# Reading the interface of a minibinder for S-ribosylhomocysteine lyase

The target, S-ribosylhomocysteine lyase from Prevotellaceae: MEKIESFKVNHLDLHRGVYVSRFDDYGGHKVTTIDIRVCRPYEDATMPAPAIHTIEHLGATFLRQMSSLDKNIIYFGPMGCQTGFYLVLSGAFTSHEVLPAIKEMFKYIANFEGALPGGTEQECGNCYFHDLRRARKIAHNFFNEILINPGIRNLNYPK

The starting minibinder, 91 residues long: MSDKELDEFLEELFKEIEALTEEAKRKFREQLENDADKEEIRKLARALIVMFEILSAIKARDIEQIKILWEQLQKKIEEYEEYQRRKEEEQ

Predicted structure:
């Protein structure tokens, strides 16, 4: 019954970084899932939801309009645990191959000064709060502390 | 609950989620092959992520995480089914 290898290496040992979470092959269609781990699970405070909304919006905009990955993006969105984001790509990618785009994404967010798109009036009235100040601080810290010069632990899941 | 009862429950749940995962993978593959609906592809990818996380949480015996992820999965299934109904009405 038991297969707990992932549990042994669990979130308690997970660092901040950019990881290949899984690689899938759907009848020749290769799909890579990237774990963008901004906060250490259980070690660091989670990101507030408004900041997550802002990072998600600006990150999606950057990835689709200003990155080399634009034609490969299937999905970009936050983790339910509020410690990171998933990026799903069409194709086979390593952490090293996606890192430049992720670095530039967080640099873009850290320096963003534009207006955020207004929330749509089609959804609940307060579901689209943004927090640009917090999002910029989170992005600045992640970029400078981790992405600018990652070590092996920041690009490879712990064993 | 005894360790044996928990193992039996988790094994049954794993089989159920695995079947849902395989059906979602089949739909995802079909959409990718047909270069079909980008929004459907995105919704399927989001649902598959949650399904993979549930399978992992089951292997870890993390009951609290399983409960949280199960609720998220139900929402994703509802969103996907509503999207499908809207598409059919537009055709």
């Amino acid at each position: 019954m038991e297969k707990i290898e992932s549990f042994k290496v669990n979130h308690l040992d997970l660092h901040r970084g950019v990881y290949v979470s899984r690689f899938d092959d759907y009848g020749g269609h290769k799909v890579t899932t990237i774990d963008i781990r901004v906060c250490r699970p259980y070690e660091d405070a989670t990101m507030p939801a408004p900041a997550i909304h802002t990072i998600e919006h600006l990150g999606a905009t950057f990835l689709r309009q200003m990155s080399s990955l634009d034609k490969n993006i299937i999905y970009f969105g936050p983790m339910g645990c509020q410690t990171g984001f998933y990026l799903v790509l069409s194709g086979a990618f390593t952490s090293h191959e996606v890192l430049p785009a992720i670095k530039e994404m967080f640099k873009y967010i850290a320096n963003f000064e534009g207006a955020l798109p207004g929330g749509t009036e089609q959804e609940c009235g307060n579901c689209y709060f943004h927090d640009l100040r917090r999002a910029r601080k989170i992005a600045h810290n992640f970029f400078n502390e981790i992405l600018i010069n990652p070590g092996i632990r920041n690009l490879n899941y712990p064993k | 609950m005894s360790d044996k009862e928990l193992d039996e429950f988790l094994e049954e749940l794993f089989k159920e989620i695995e079947a849902l995962t395989e059906e979602a993978k089949r739909k995802f593959r079909e959409q990718l092959e047909n270069d079909a609906d980008k929004e459907e592809i995105r919704k399927l990818a989001r649902a598959l992520i949650v399904m993979f996380e549930i399978l992992s949480a089951i292997k870890a015996r993390d009951i609290e995480q399983i409960k949280i992820l199960w609720e998220q999965l139900q929402k994703k299934i509802e969103e996907y089914e509503e999207y499908q109904r809207r598409k059919e009405e537009e055709q």

The site centers on the target's strands. Binder helix 1 lies against target Tyr26, His29 and Ile74, while helix 2 covers target Arg22, Tyr75, Tyr86 and Val88. All structures and binding changes here are computed by a model, not measured. Each step mutates the reference, meaning the best design so far.

## Helix 3 and the margins of the site

Binder Trp70, on helix 3, has no stable contact with the target. What does methionine in place of Trp70 do?

Result: The variant comes out behind in the prediction and is dropped. Methionine makes no stable contact either, so the interface does not explain the loss.

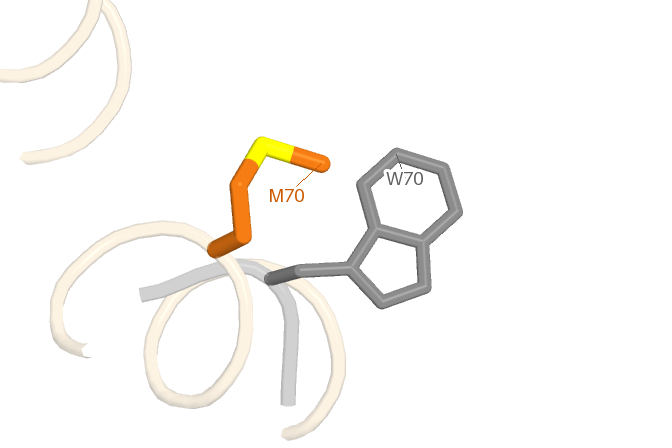
Methionine (orange) in place of Trp70 (gray), with no target residue, blue in other close-ups, near enough to draw. Each close-up shows one of several predicted models, with close polar atoms joined by dashes; the text follows the consensus of the predictions, so the two can differ.

Binder Glu33 grazes target His29, and binder Ala60 grazes target Phe7. How does the design fare with aspartate in place of Glu33 and glutamate in place of Ala60?

Result: In the prediction, the pair falls far behind, and the reference stands. The binder can no longer be placed reliably. A charge beside an aromatic ring may be costly, but neither mutation is tested alone.

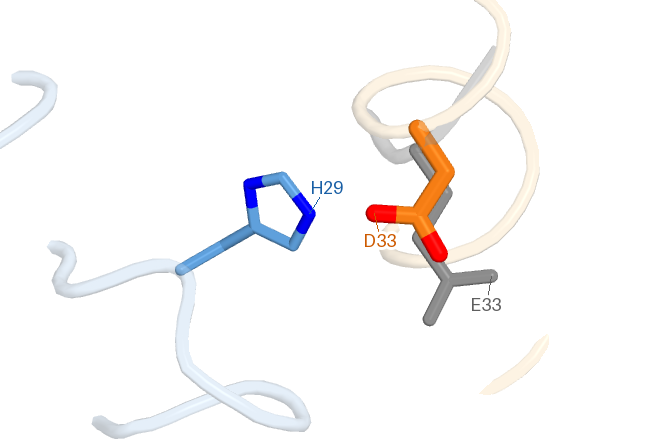
Aspartate in place of Glu33 near target His29, with the variant laid onto the reference pose.

Neither Arg26 on binder helix 1 nor Gln65 on helix 3 touches the target consistently. What follows from glutamate in place of Arg26 and methionine in place of Gln65?

Result: This design comes out ahead in the prediction, and both mutations enter the reference. Met65 rests against target Cys81, while binder Glu53 loses its hydrogen bond to target Tyr86. A flexible nonpolar chain plausibly suits the cysteine, although the charge reversal at binder position 26 could also contribute.

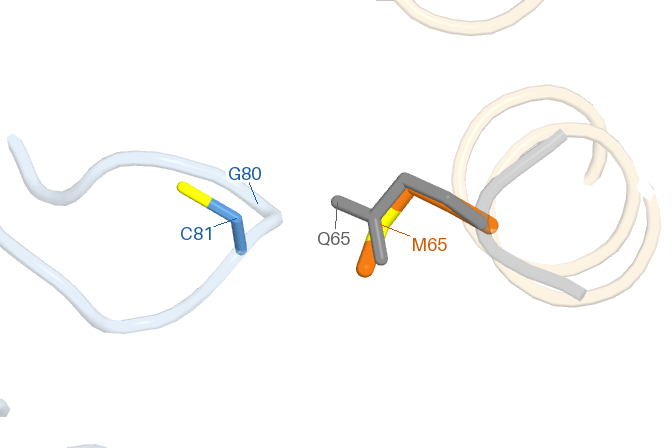
Methionine in place of Gln65 beside target Gly80 and Cys81, with the old binder laid onto the new pose.

Binder Leu6, early in helix 1, has no regular partner on the target. Does lysine in place of Leu6 matter?

Result: The prediction puts the two designs about level, so leucine stays. Lysine finds no partner either, which suggests that this position lies outside the interface.

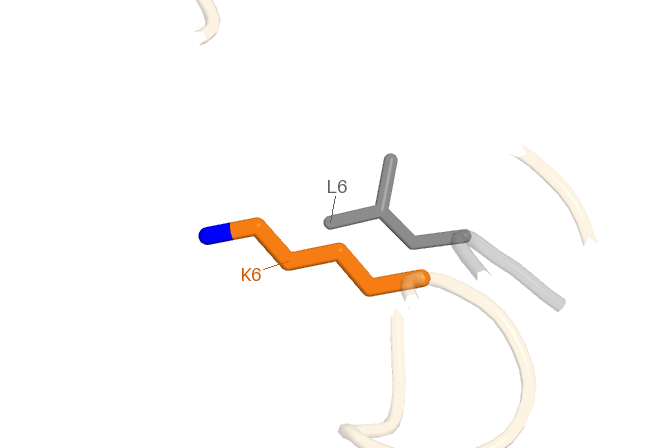
Lysine in place of Leu6, with no target residue near enough to draw.

## The helices over the target's strands

On helix 2, binder Glu53 hydrogen-bonds to the backbone of target Gly80 and leans on target Tyr86, while binder Ile58 just reaches target Ile4. What about leucine in place of Glu53 with phenylalanine in place of Ile58?

Result: The variant lands far behind in the prediction and is set aside. No dependable pose emerges. Leucine's side chain cannot make glutamate's hydrogen bond, a possible cause, though the added ring may share the blame.

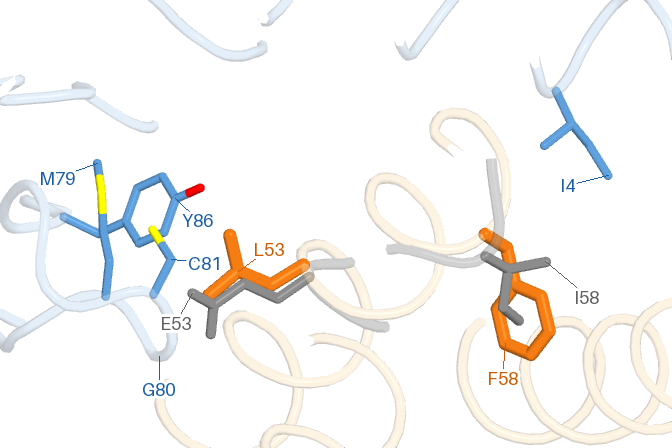
Leucine in place of Glu53 and phenylalanine in place of Ile58, laid onto the reference pose with target Ile4, Met79, Gly80, Cys81 and Tyr86.

Binder Leu32, on helix 1, sits against target Tyr26 and His29. What is the effect of aspartate in place of Leu32?

Result: Aspartate comes out far behind in the prediction, and leucine is kept. The new residue holds no stable contact, and the binder shifts, parting its Phe28 from target Ile74 and its Arg42 from target Tyr75. A short, charged side chain probably cannot cover the rings as leucine does, and the neighboring contacts seem to depend on that fit.

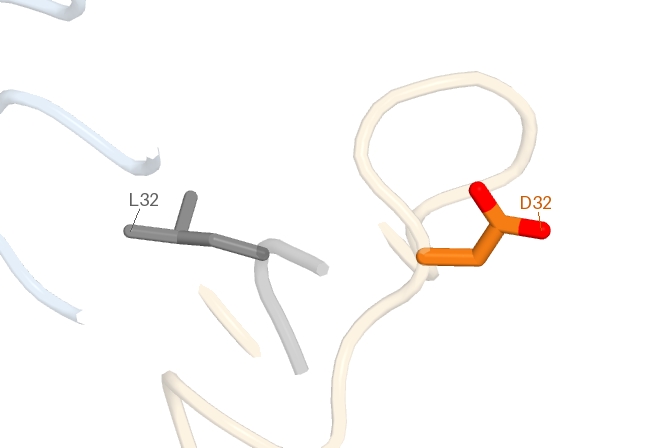
Aspartate in place of Leu32, with the old binder laid onto the new pose and no target residue near enough to draw.

Binder Phe28 on helix 1 touches target Tyr26 and Ile74, and binder Arg46 on helix 2 lies along target Tyr75. How do tryptophan in place of Phe28 and leucine in place of Arg46 compare?

Result: Together they put the design far behind in the prediction, and neither is kept. The binding pose becomes uncertain. The larger ring may fit poorly, or leucine may lack arginine's reach toward the tyrosine.

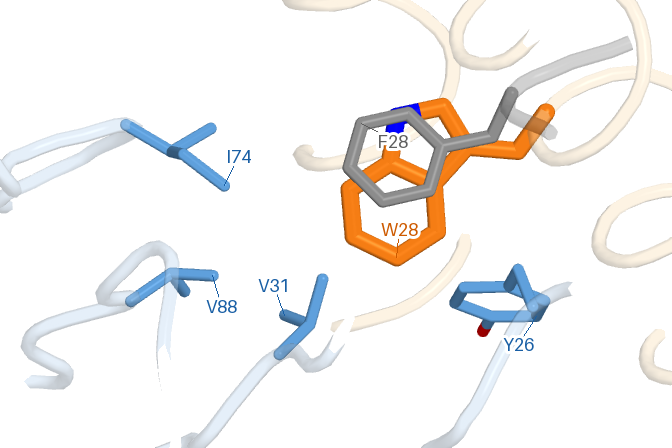
Tryptophan in place of Phe28, with target Tyr26, Val31, Ile74 and Val88.

## Around the target's N-terminus and Arg22

Binder Glu11, on helix 1, only brushes target Met1. What changes with methionine in place of Glu11?

Result: Predicted binding is about even, and the reference is unchanged. The new methionine settles on no target residue, and binder Arg29 loses contact with target Gly27. Neither lost contact appears to count for much.

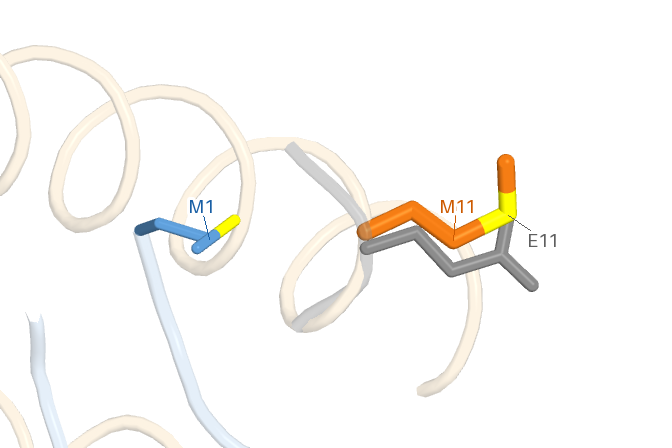
Methionine in place of Glu11, with target Met1.

In the current reference, binder Ala60 on helix 2 has no persistent target contact. What does tryptophan in place of Ala60 bring?

Result: It comes out roughly level in the prediction, so alanine remains. Tryptophan nonetheless meets target Phe7, Val9 and Asn10 and hydrogen-bonds to the Val9 backbone, while binder Glu53 regains its bond to target Tyr86. These added contacts leave the tie unexplained. Since a large residue fits, bulk alone is unlikely to account for the earlier loss involving glutamate here.

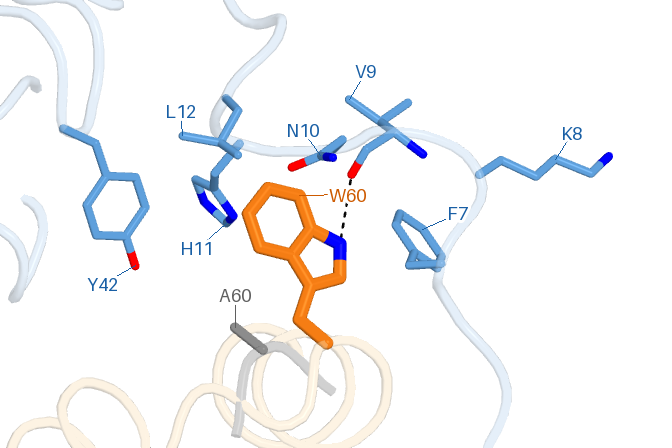
Tryptophan in place of Ala60, with target Phe7, Lys8, Val9, Asn10, His11, Leu12 and Tyr42.

Binder Lys25, on helix 1, rests on target Tyr26 close to target Arg22. Where does glutamine in place of Lys25 leave the design?

Result: It comes out ahead in the prediction, and Gln25 joins the reference. Glutamine keeps the contact with target Tyr26 and adds a hydrogen bond to it, although binder Arg29 lets go of target Gly27. The gain probably reflects that bond and the removal of a positive charge beside target Arg22.

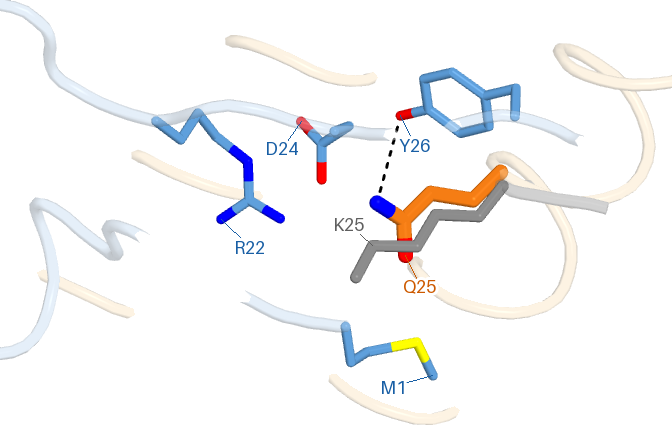
Glutamine in place of Lys25, with target Met1, Arg22, Asp24 and Tyr26.

## Helix 2 and the loop after it

Binder Asp62, in the loop, hydrogen-bonds to target Tyr42. What happens with valine in place of Asp62?

Result: The prediction leaves valine far behind, so aspartate stays. The complex has no trustworthy pose. Valine's side chain cannot accept a hydrogen bond, and its branched shape may also disturb the loop.

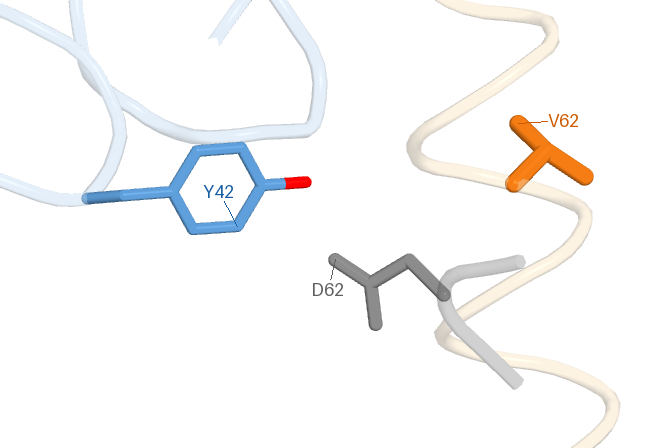
Valine in place of Asp62, laid onto the reference pose beside target Tyr42.

Binder Glu33 skims target His29, while binder Glu53 engages target Gly80 and Tyr86. What comes of glycine in place of Glu33 and tryptophan in place of Glu53?

Result: This pair comes out far behind in the prediction and is discarded. The model cannot settle on a placement. Tryptophan may crowd the space glutamate occupies, and glycine may loosen helix 1, but the effects cannot be separated.

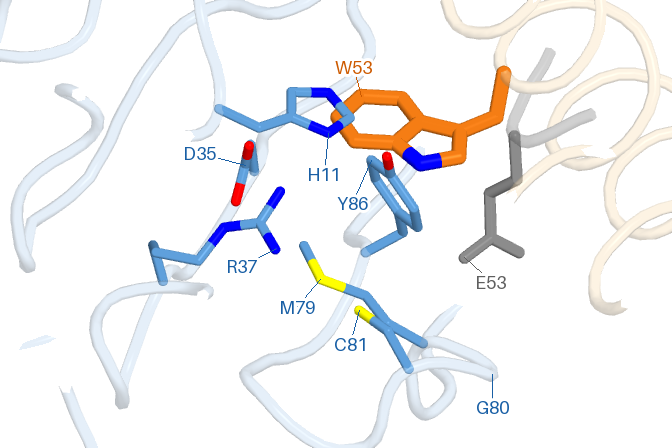
Tryptophan in place of Glu53, with target His11, Asp35, Arg37, Met79, Gly80, Cys81 and Tyr86.

Binder Ala45, on helix 2, lightly touches target Ile74 and Tyr75. How does aspartate in place of Ala45 perform?

Result: Alanine is retained, with aspartate far behind in the prediction. No convincing pose is found. Even a light contact can mark a tight space, and burying a charge against these largely nonpolar side chains is probably expensive.

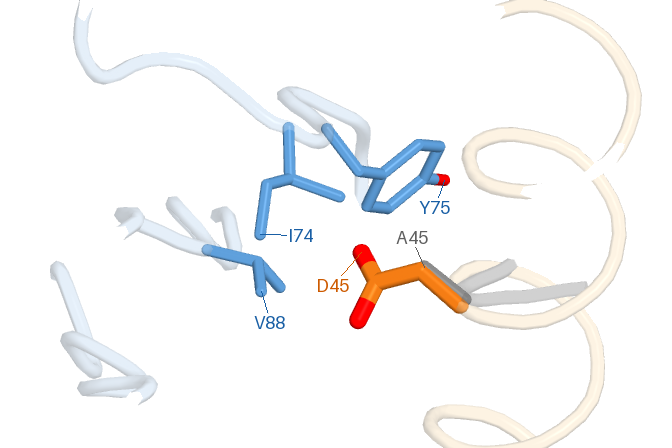
Aspartate in place of Ala45, laid onto the reference pose with target Ile74, Tyr75 and Val88.

Binder Ile49 nestles among target Tyr75, Tyr86 and Val88, one turn from binder Glu53 and its bond to target Gly80. What of leucine in place of Ile49 with isoleucine in place of Glu53?

Result: The design trails far behind in the prediction and is not adopted. Its position on the target is unresolved. Losing the polar side chain may be responsible, but leucine's different branching could also spoil the fit.

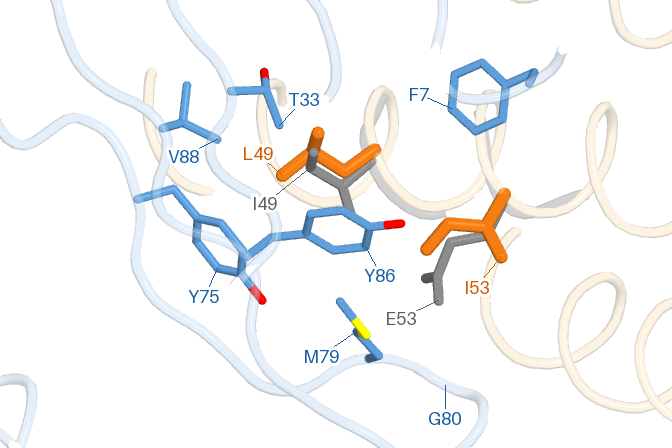
Leucine in place of Ile49 and isoleucine in place of Glu53, laid onto the reference pose with target Phe7, Thr33, Tyr75, Met79, Gly80, Tyr86 and Val88.

## Target Tyr26 and the neighboring strands

Binder Gln25 hydrogen-bonds to target Tyr26, and binder Glu53 to the target's Gly80 backbone. How do tyrosine in place of Gln25 and glutamine in place of Glu53 fare?

Result: They come out far behind in the prediction, leaving the reference intact. There is no reliable pose to inspect. Glutamine retains glutamate's size and can hydrogen-bond, so charge may matter at position 53, although the bulky tyrosine could equally cause the loss.

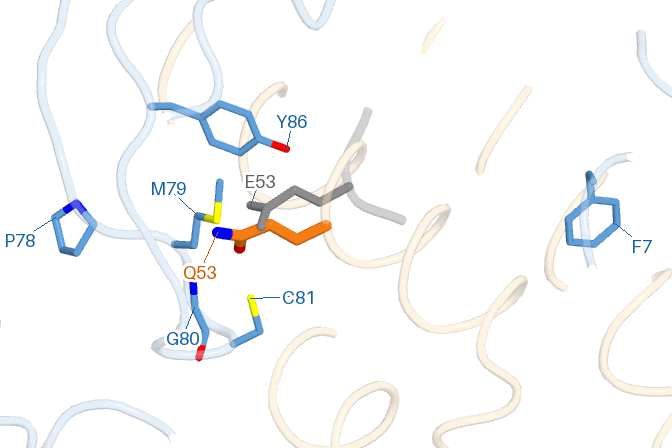
Glutamine in place of Glu53, with target Phe7, Pro78, Met79, Gly80, Cys81 and Tyr86.

Binder Phe28 contacts target Tyr26 and Ile74, and binder Arg42 on helix 2 contacts target Tyr75. What do tryptophan in place of Phe28 and tyrosine in place of Arg42 do?

Result: In the prediction the variant ends far behind, and it is dropped. Both positions keep their partners, tryptophan adds target Val31, and binder Lys59 reaches target Phe7, so the contacts do not explain the loss. Both variants with Trp28 fare badly, which casts suspicion on it without isolating it.

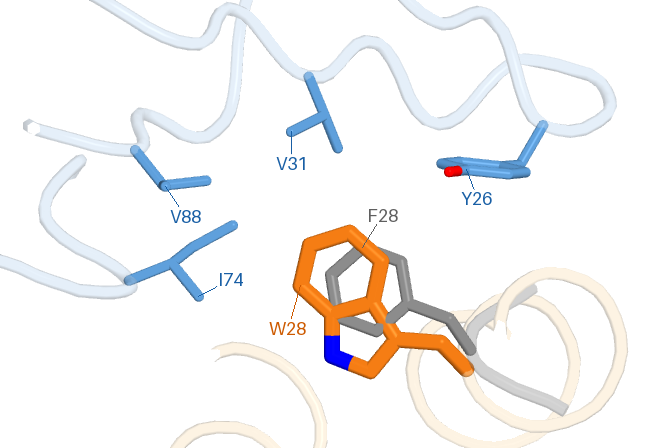
Tryptophan in place of Phe28, among target Tyr26, Val31, Ile74 and Val88.

Binder Arg29, on helix 1, lies against target Tyr26. Does lysine in place of Arg29 make a difference?

Result: The two are about tied in the prediction, and arginine stays. Lysine touches the same ring, suggesting that either long, positive side chain serves.

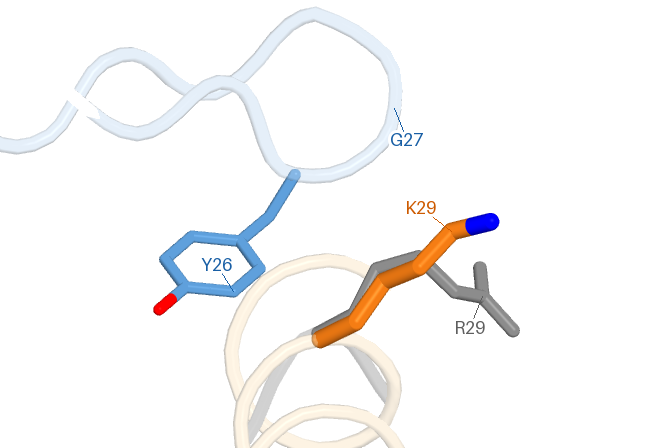
Lysine in place of Arg29, with target Tyr26 and Gly27.

## The whole interface

The best design carries Gln25, Glu26 and Met65, has a confidently modelled interface, and comes out far ahead of the start in the prediction.

Its sequence: MSDKELDEFLEELFKEIEALTEEAQEKFREQLENDADKEEIRKLARALIVMFEILSAIKARDIEMIKILWEQLQKKIEEYEEYQRRKEEEQ

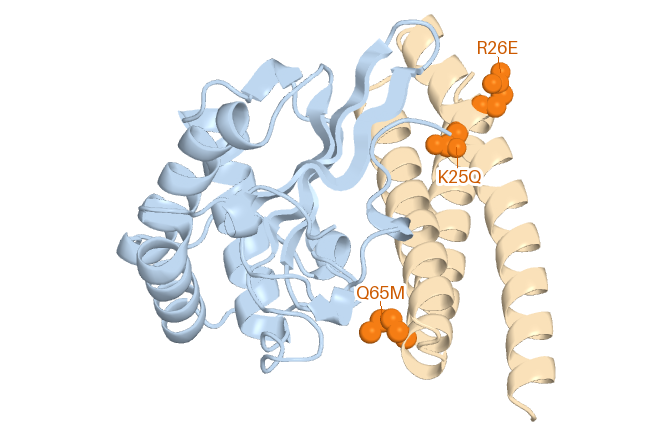
The final complex, with the target pale blue, the binder pale orange and the side chains that differ from the start as orange spheres.

The predictions favor nonpolar cover for the target's strands: binder Phe28 and Leu32 around target Tyr26, and binder Ile49 among target Tyr75, Tyr86 and Val88. Binder Arg42 and Arg46 also lie against target Tyr75, and binder position 29 accepts arginine or lysine.

Around that core, they favor hydrogen bonds from neutral binder Gln25 to target Tyr26, from binder Asp62 to target Tyr42, and probably from binder Glu53 to the target's Gly80 backbone. Every replacement of Glu53 falls far behind, though always alongside another mutation. Binder Met65, against target Cys81, is favored together with binder Glu26.

The predictions argue against aspartate at binder positions 32 and 45, a positive charge beside target Arg22, valine at binder position 62, and methionine in place of binder Trp70. Larger aromatic side chains deserve caution, since the extra contacts they make here bring no predicted gain.